A binder for this site on RimI, the ribosomal protein S18 acetylase from Deinococcus, faces a mixed chemical problem. Nonpolar side chains lie among arginines and exposed loop backbone, so burying the greasy surface risks stripping water from polar groups that then need new partners.

Target sequence: MPEIRPITPEDAALALPALRELRPAAPQTESVEALTAHLLAVEREGYRLAGSFEAGRTGAAAVTGYRTFTVLAFGQMLYVDDLSTLPDARGKGHARALLRWLEGEARRMGCLGLHLDSGVGSARFTAHRLYLSAGMNITAHHFEKELE

Starting binder, a helical miniprotein of 82 residues: MTEEEAYRRLSRLEYAYDRAYQRQQASSDPEEIARLQAEMDAIVAQMYALFEFLMERNPEAFDEWIEVDSDDFEEFLDRLRQ

In silico complex, binder last:
């Protein structure tokens, strides 16, 4: 039975391995100090972390980063920025438990929906399976433009 | 339909969705874009039905499958036969 609980910026060390797994190129995951500084900076944007913990492991086996915001199109929603499970902890239900926990948090906060974006291509099929099997639907296109 | 047949169908649906998505992204024809969206929606509806079938019959295998990479898929299917 994994334990799921919030991770504060002061406890960034517990989340770093799982976040580095997901975002290895990000300068903010190069060290505990860099991650801590990032988490403090984005806290005012409402970004929060939670971890899934298992017996015999000090840090989180899986981590989710999320935030809430309100838009005219959807009302208040919980948005999942990051969801990552350490390779040696995969297949044990951590990511699914975190997603269920996020649904509960969204309901507790009065959100009308749970939202995320996931990349395309076969490298992301496992993530897509998780989201679709949790009852999420694909309802919109993501458009982006890199600015010079 | 066996569990193996269902997982093989899910695999084909994943790739079919990806191909339809890529064609849609490359199109500027509104009618083609709408047709591809309907195709993608139909693919997802089939996936939901297969999820229900598989979760009812063997939820532990289904939870494993979620994280099985393409390189490990045939080995996963072999384990189902045991």
């Amino acid at each position: 039975m994994p334990e799921i609980r919030p991770i504060t910026p002061e406890d960034a060390a517990l989340a770093l391995p799982a976040l580095r797994e997901l975002r290895p190129a990000a300068p903010q995951t190069e060290s505990v100090e860099a991650l801590t500084a990032h988490l403090l900076a984005v806290e005012r944007e409402g970004y929060r972390l939670a971890g899934s913990f298992e017996a015999g492991r000090t840090g989180a086996a899986a981590v989710t980063g999320y935030r809430t915001f309100t838009v005219l199109a959807f009302g208040q929603m919980l948005y999942v920025d990051d969801l990552s499970t350490l390779p040696d902890a995969r297949g044990k239900g951590h990511a699914r438990a975190l997603l269920r926990w996020l649904e509960g948090e969204a309901r507790r906060m009065g959100c009308l929906g749970l939202h995320l974006d996931s990349g395309v291509g076969s490298a992301r099929f496992t993530a897509h399976r998780l989201y679709l099997s949790a009852g999420m639907n694909i309802t919109a296109h993501h458009f982006e433009k890199e600015l010079e | 339909m066996t569990e193996e047949e269902a997982y093989r169908r899910l695999s084909r649906l994943e790739y079919a969705y990806d191909r339809a998505y890529q064609r849609q992204q490359a199109s500027s024809d509104p009618e083609e874009i709408a047709r591809l969206q309907a195709e993608m929606d139909a693919i997802v509806a089939q996936m939901y039905a297969l999820f229900e079938f598989l979760m009812e019959r063997n939820p532990e295998a289904f939870d494993e499958w979620i994280e099985v990479d393409s390189d490990d898929f045939e080995e996963f299917l072999d384990r189902l036969r045991q």

Each round edits the best design so far, called the baseline, and compares the variant with it. All structures and binding outcomes here are computed, and none is measured.

## Round 1: E67F and D69P

The binder's Glu67, in helix 3, lies against target Arg90 and hydrogen-bonds to the backbone of Gly91, while Asp69 in the following loop grazes target Thr126. The E67F, D69P variant is predicted to associate less readily than the baseline and is set aside.

Phe67 touches both of glutamate's partners but cannot supply the hydrogen bond, and Pro69 makes no lasting contact. The missing bond is a plausible cost, though proline may contribute.

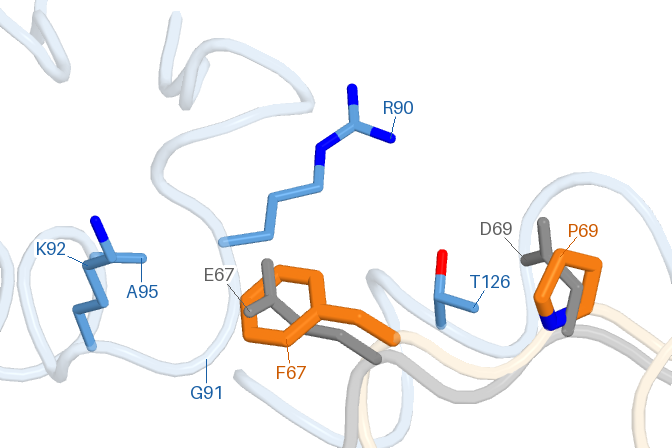
E67F and D69P near target Arg90, Gly91 and Thr126, with old side chains gray, new ones orange and target residues blue. Throughout, dashed lines are the polar contacts of just the one model drawn; the discussion ignores those that don't recur across predictions.

## Round 2: I66W

Ile66, in binder helix 3, rests against target Arg129 and Leu130, and its backbone hydrogen-bonds to that arginine. For the I66W variant, predicted binding deteriorates sharply, so the baseline stays.

The variant cannot be placed reliably on the target. Tryptophan may be too bulky for the space that isoleucine fills.

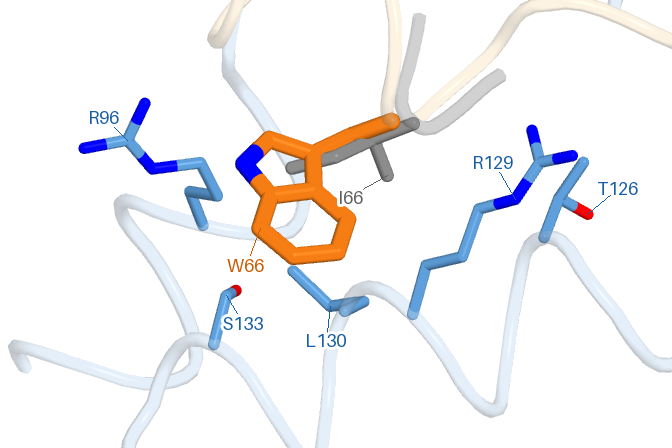
I66W among target Arg96, Thr126, Arg129, Leu130 and Ser133.

## Round 3: Y17F and F51Y

Y17F removes a hydroxyl where binder helix 1 meets target Ile138, and F51Y adds one where helix 2 meets target Leu132 and Ser133. Computed affinity decreases relative to the baseline, and neither edit is kept.

Both rings retain their partners, so the contacts do not explain the decline. Partly burying the new hydroxyl is one possible cost.

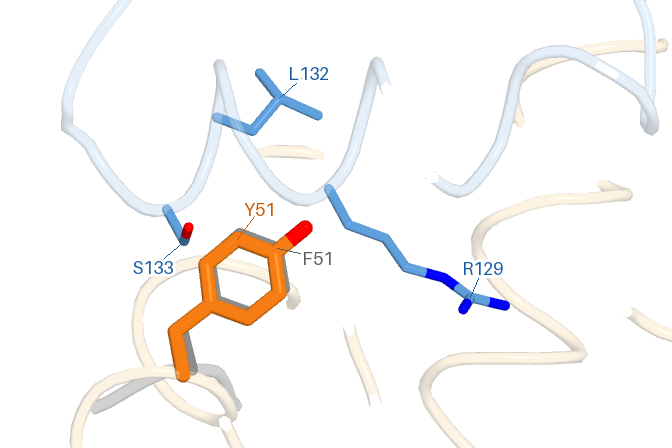
F51Y beside target Arg129, Leu132 and Ser133.

## Round 4: E14Y and W65D

Glu14, in binder helix 1, touches target Phe125 and forms a salt bridge with target Arg129. Trp65, in helix 3, leans on the same arginine and hydrogen-bonds to it through the backbone. With E14Y and W65D installed, the design is expected to be a far inferior binder, and it is dropped.

No dependable bound structure emerges. Arg129 stands to lose both a charge partner and an aromatic neighbor, which the new aspartate apparently cannot replace.

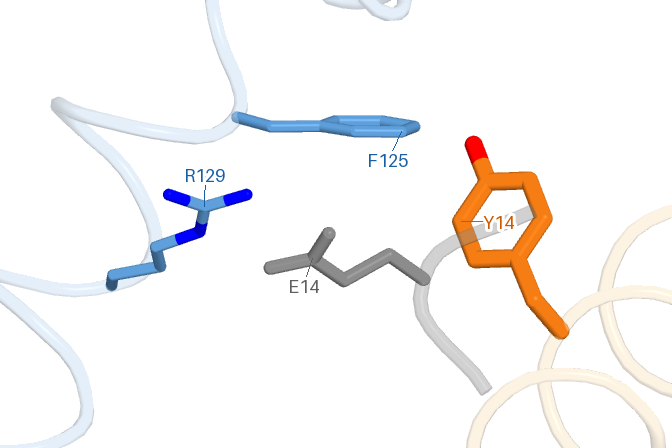
E14Y near target Phe125 and Arg129, with the variant laid onto the baseline's pose.

## Round 5: E14F and F62S

Binder Glu14, the partner of target Arg129, now becomes phenylalanine, while Phe62, which touches target Ser133 from helix 3, shrinks to serine. If both edits are made, the target is predicted to find the binder a much looser partner, so the baseline stands.

The binding geometry is uncertain. Removing the salt bridge or the ring at position 62 could each be responsible.

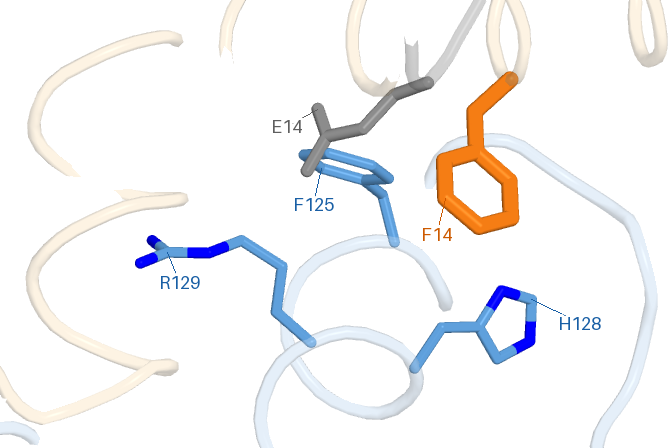
E14F beside target Phe125, His128 and Arg129.

## Round 6: E14D and V44S

E14D keeps the binder's charge facing target Arg129 but shortens the side chain by one carbon. V44S replaces a helix 2 valine that only brushes target Leu132 and Ile138. Judged against the baseline, modelled binding is far worse, and both edits are discarded.

The new contacts cannot be trusted. Aspartate may lack the reach for the salt bridge, or serine may weaken the binder's helix; the pair does not separate these explanations.

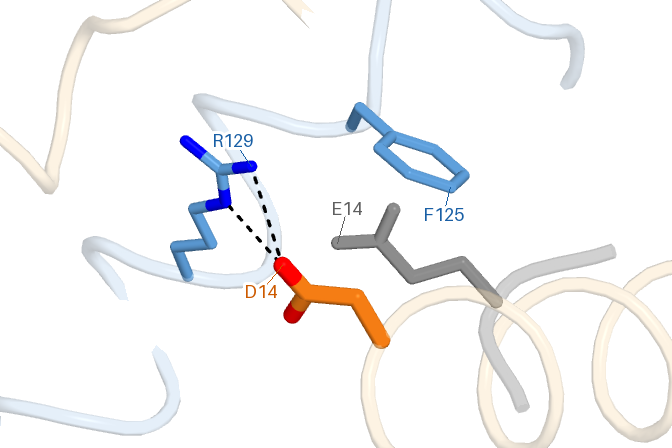
E14D near target Phe125 and Arg129.

## Round 7: W65E

This single edit exchanges the binder's Trp65, lying against target Arg129, for an acid. The variant is predicted to associate far less readily than the baseline, so tryptophan stays.

No convincing complex results. Although glutamate complements arginine's charge, a broad ring can cover its flat guanidinium group, and that kind of packing seems more valuable here.

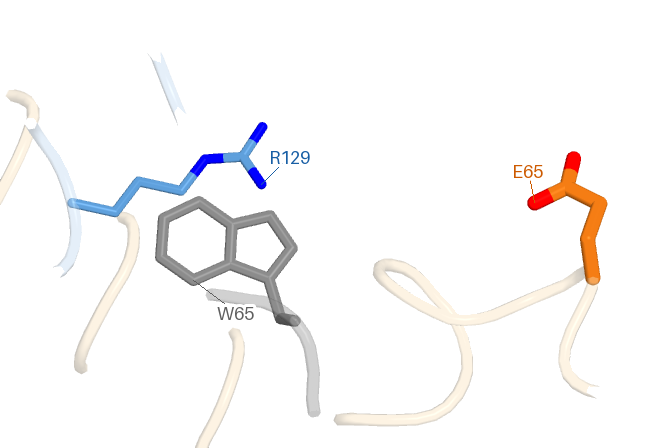
W65E beside target Arg129, with the variant superimposed on the baseline's pose.

## Round 8: Y17L and F62D

Two binder rings are replaced: Tyr17, which meets target Ile138, and Phe62, which meets target Ser133. For the Y17L, F62D variant, binding is expected to deteriorate greatly, and the baseline is unchanged.

Its position on the target is unresolved. Leucine remains nonpolar, whereas aspartate puts a charge in place of a hydrophobic ring, making F62D the more suspect edit without proving it responsible.

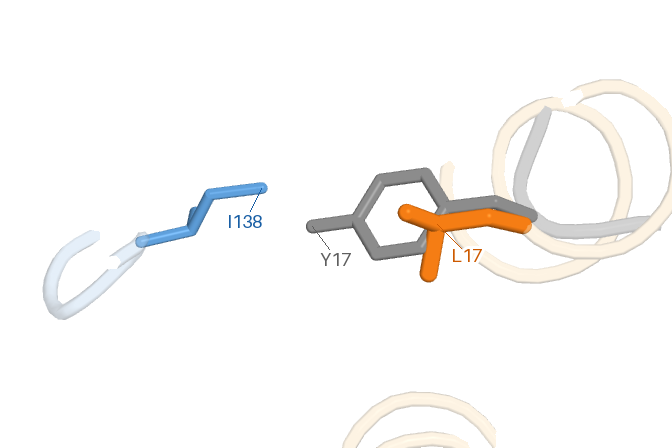
Y17L near target Ile138, with the variant laid onto the baseline's pose.

## Round 9: F51T and E67H

F51T shrinks the binder side chain facing target Leu132 and Ser133, and E67H replaces the glutamate that engages target Arg90 and Gly91. Predicted affinity falls below the baseline's, and the pair is not kept.

Thr51 retains its partners, while His67 only touches Gly91, without the hydrogen bond. Elsewhere, binder Val44, Met55 and Ile66 gain contacts, but binder Asp18 leaves target Phe125, and binder Tyr48 lets go of target Leu132 and Met136. The interface appears to shift, giving up more than it gains.

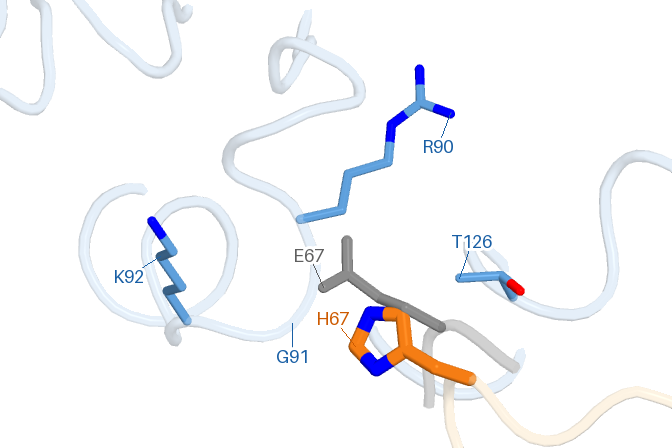
E67H near target Arg90, Gly91, Lys92 and Thr126.

## Round 10: Y15W and M55D

Tyr15, in binder helix 1, sits against target Ser122 and Phe125, and Met55, in helix 2, scarcely reaches target Arg96. With Y15W and M55D installed, the design is predicted to be a superior binder and becomes the baseline.

Trp15 offers the same partners a larger ring, and Asp55 forms a salt bridge with Arg96. Binder Asp63 also gains contact with target Gly93, and binder Ile66 with Arg96. Turning a marginal contact into a charge pair is an attractive explanation, but tryptophan may share the credit.

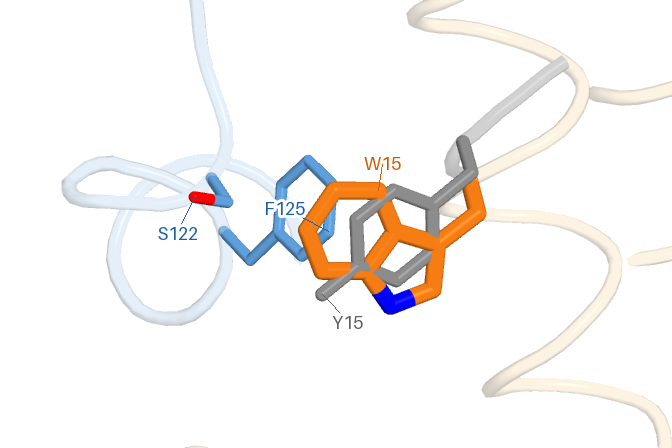
Y15W against target Ser122 and Phe125.

## Round 11: F51L and F62E

Binder Phe51 covers target Leu132 and Ser133, while binder Phe62 now touches target Arg96 as well as Ser133. If F51L and F62E are introduced, the target is expected to find the binder a far looser partner, so both rings stay.

No reliable arrangement is found. Leucine covers less surface, and glutamate may pay more for losing its water than it recovers from the nearby arginine.

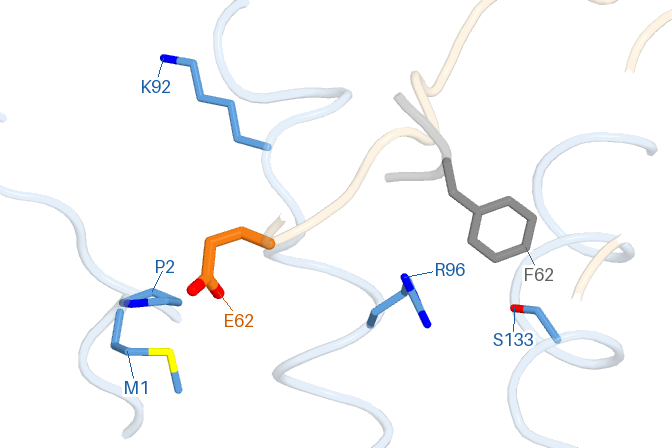
F62E near target Lys92, Arg96 and Ser133, with the variant overlaid on the baseline's pose.

## Round 12: F51P and I66E

F51P replaces the binder's ring over target Leu132 and Ser133. I66E puts an acid where isoleucine nestles among target Arg96, Arg129 and Leu130. Compared with the baseline, computed binding is much worse, and the variant is dropped.

Without a trustworthy structure, the reasons are conjecture. Proline can disrupt helix 2, and glutamate is a poor neighbor for the target's leucine.

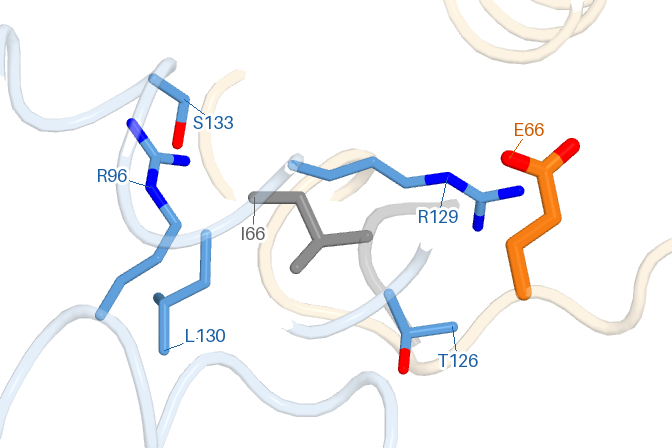
I66E among target Arg96, Arg129 and Leu130, with the variant laid onto the baseline's pose.

## Round 13: I66H and V68W

Binder Ile66 and the loop residue Val68 both hydrogen-bond to target Arg129 through their backbones. The I66H, V68W variant is predicted to associate much less readily than the baseline and is not carried forward.

Its placement is unclear. Side chains can disturb backbone bonds by displacing the chain, and either new ring might do so. All the replacements tried at position 66 are consistent with a preference for a compact, nonpolar residue.

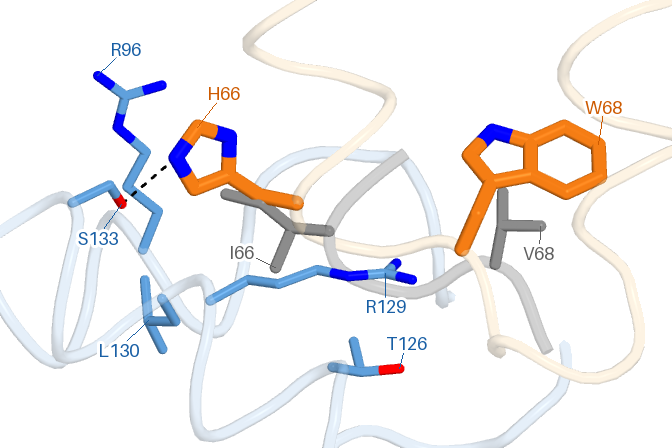
I66H and V68W near target Thr126, Arg129 and Leu130.

## Round 14: F51W and D63V

F51W enlarges the binder's ring at target Leu132 and Ser133. D63V removes a helix 3 aspartate that touches target Gly93 and forms a salt bridge with target Arg96. For this variant, modelled binding deteriorates steeply, and the baseline holds.

Trp51 keeps its partners, but Val63 only skims Arg96 and the neighboring target loop. Binder Tyr48 loses its packing against Leu132, as does binder Ile66 against target Arg96 and Arg129. The lost charge pair and a ring large enough to nudge its neighbors away may both matter.

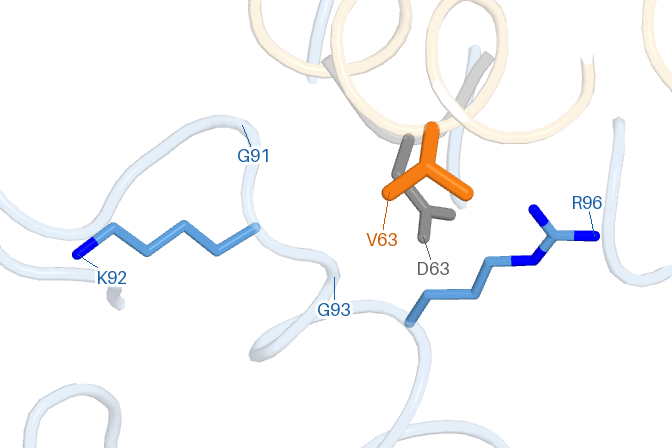
D63V near target Gly91, Lys92, Gly93 and Arg96.

## Round 15: Y48K

Tyr48, in binder helix 2, lies against target Leu132 and hydrogen-bonds to the backbone of target Met136. With Y48K, predicted affinity increases, and this variant becomes the baseline.

Lys48 preserves both interactions and adds a hydrogen bond to target Asn137, which tyrosine makes in the starting design but not in the outgoing baseline. Lysine probably suits this spot because its hydrocarbon stem can lie along leucine while its flexible tip reaches the polar groups.

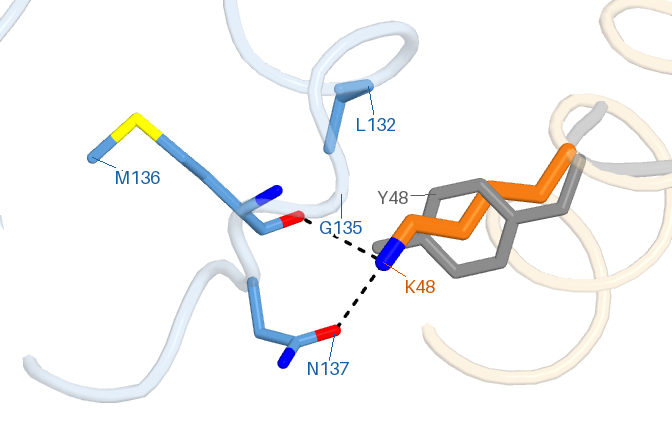
Y48K beside target Leu132, Gly135, Met136 and Asn137.

## Round 16: F62E

Here F62E comes alone, replacing the binder's ring against target Arg96 and Ser133. With it installed, the design is expected to be a greatly inferior binder, so Phe62 remains.

No credible bound geometry emerges. This edit is enough for a large predicted loss, suggesting that removing the ring also contributes in rounds 5, 8 and 11. Phenylalanine may support the binder's own fold as well as the interface.

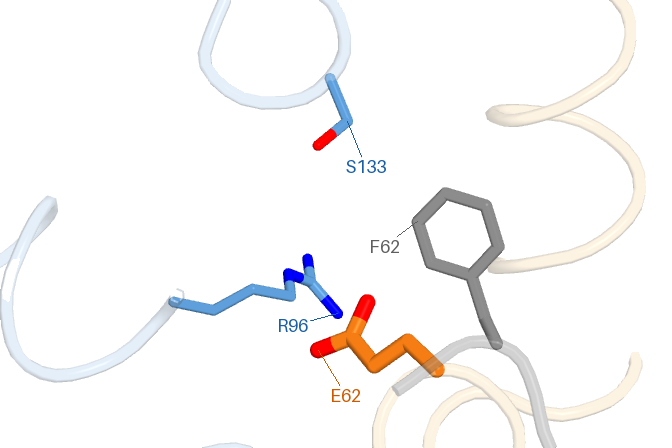
F62E near target Arg96 and Ser133, with the variant superimposed on the baseline's pose.

## Round 17: S70P and D78E

Neither Ser70, in a binder loop, nor Asp78, in helix 4, touches the target consistently. If S70P and D78E are built in, the target is predicted to find the binder a tighter partner, and both edits are kept.

Pro70 now rests against target Phe125, while Glu78 still has no regular partner on the target. Binder Glu14 loses its packing against target Arg129 but keeps the salt bridge. Proline plausibly helps by adding nonpolar contact and stiffening the loop, although its effect is not isolated.

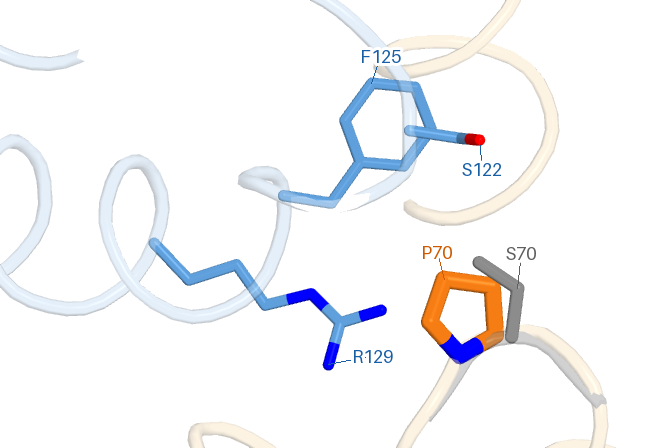
S70P near target Ser122, Phe125 and Arg129.

## The resulting design

The best design carries Y15W, Y48K, M55D, S70P and D78E. It is predicted to bind far better than the starting design, and its interface is modelled with confidence.

Final sequence: MTEEEAYRRLSRLEWAYDRAYQRQQASSDPEEIARLQAEMDAIVAQMKALFEFLDERNPEAFDEWIEVDPDDFEEFLERLRQ

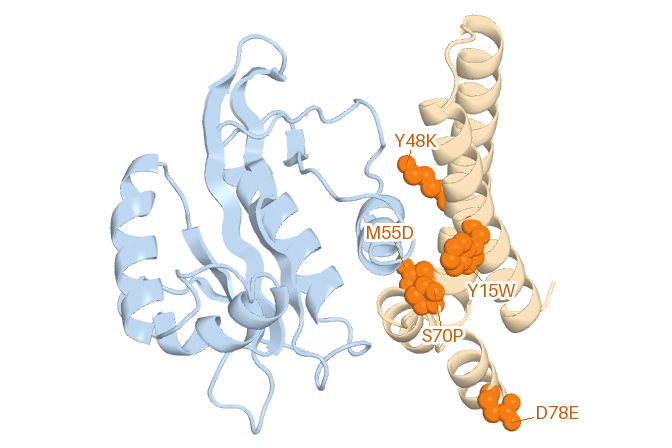
The whole final complex, with the target pale blue, the binder pale orange and the side chains that differ from the start as orange spheres.

The predictions favor a nonpolar center on the binder: phenylalanines at 51 and 62 around target Ser133, isoleucine at 66 against target Leu130, and tryptophan at 65 along target Arg129. That arginine also takes hydrogen-bond partners from the binder's backbone at 65, 66 and 68. Binder Trp15 and Pro70 cover target Phe125, though each arrives with another edit, and binder Tyr17 and Tyr21 meet target Ile138 and Val120.

Around this center, the favored designs give polar side chains specific partners. Binder Glu14 pairs with target Arg129, binder Asp55 and Asp63 with target Arg96, and binder Glu67 with target Thr85 and the Gly91 backbone. Lysine at 48, reaching target Met136 and Asn137, is the only predicted gain traced to a single edit.

The predictions argue most directly against acids at binder positions 62 and 65, despite the nearby arginines, and against tryptophan at 66. Paired edits also counsel against replacing Glu14, Phe51, Asp63 or Glu67. For this target, they favor preserving the fitted hydrophobic contacts and adding charge pairs, hydrogen bonds and packing around them.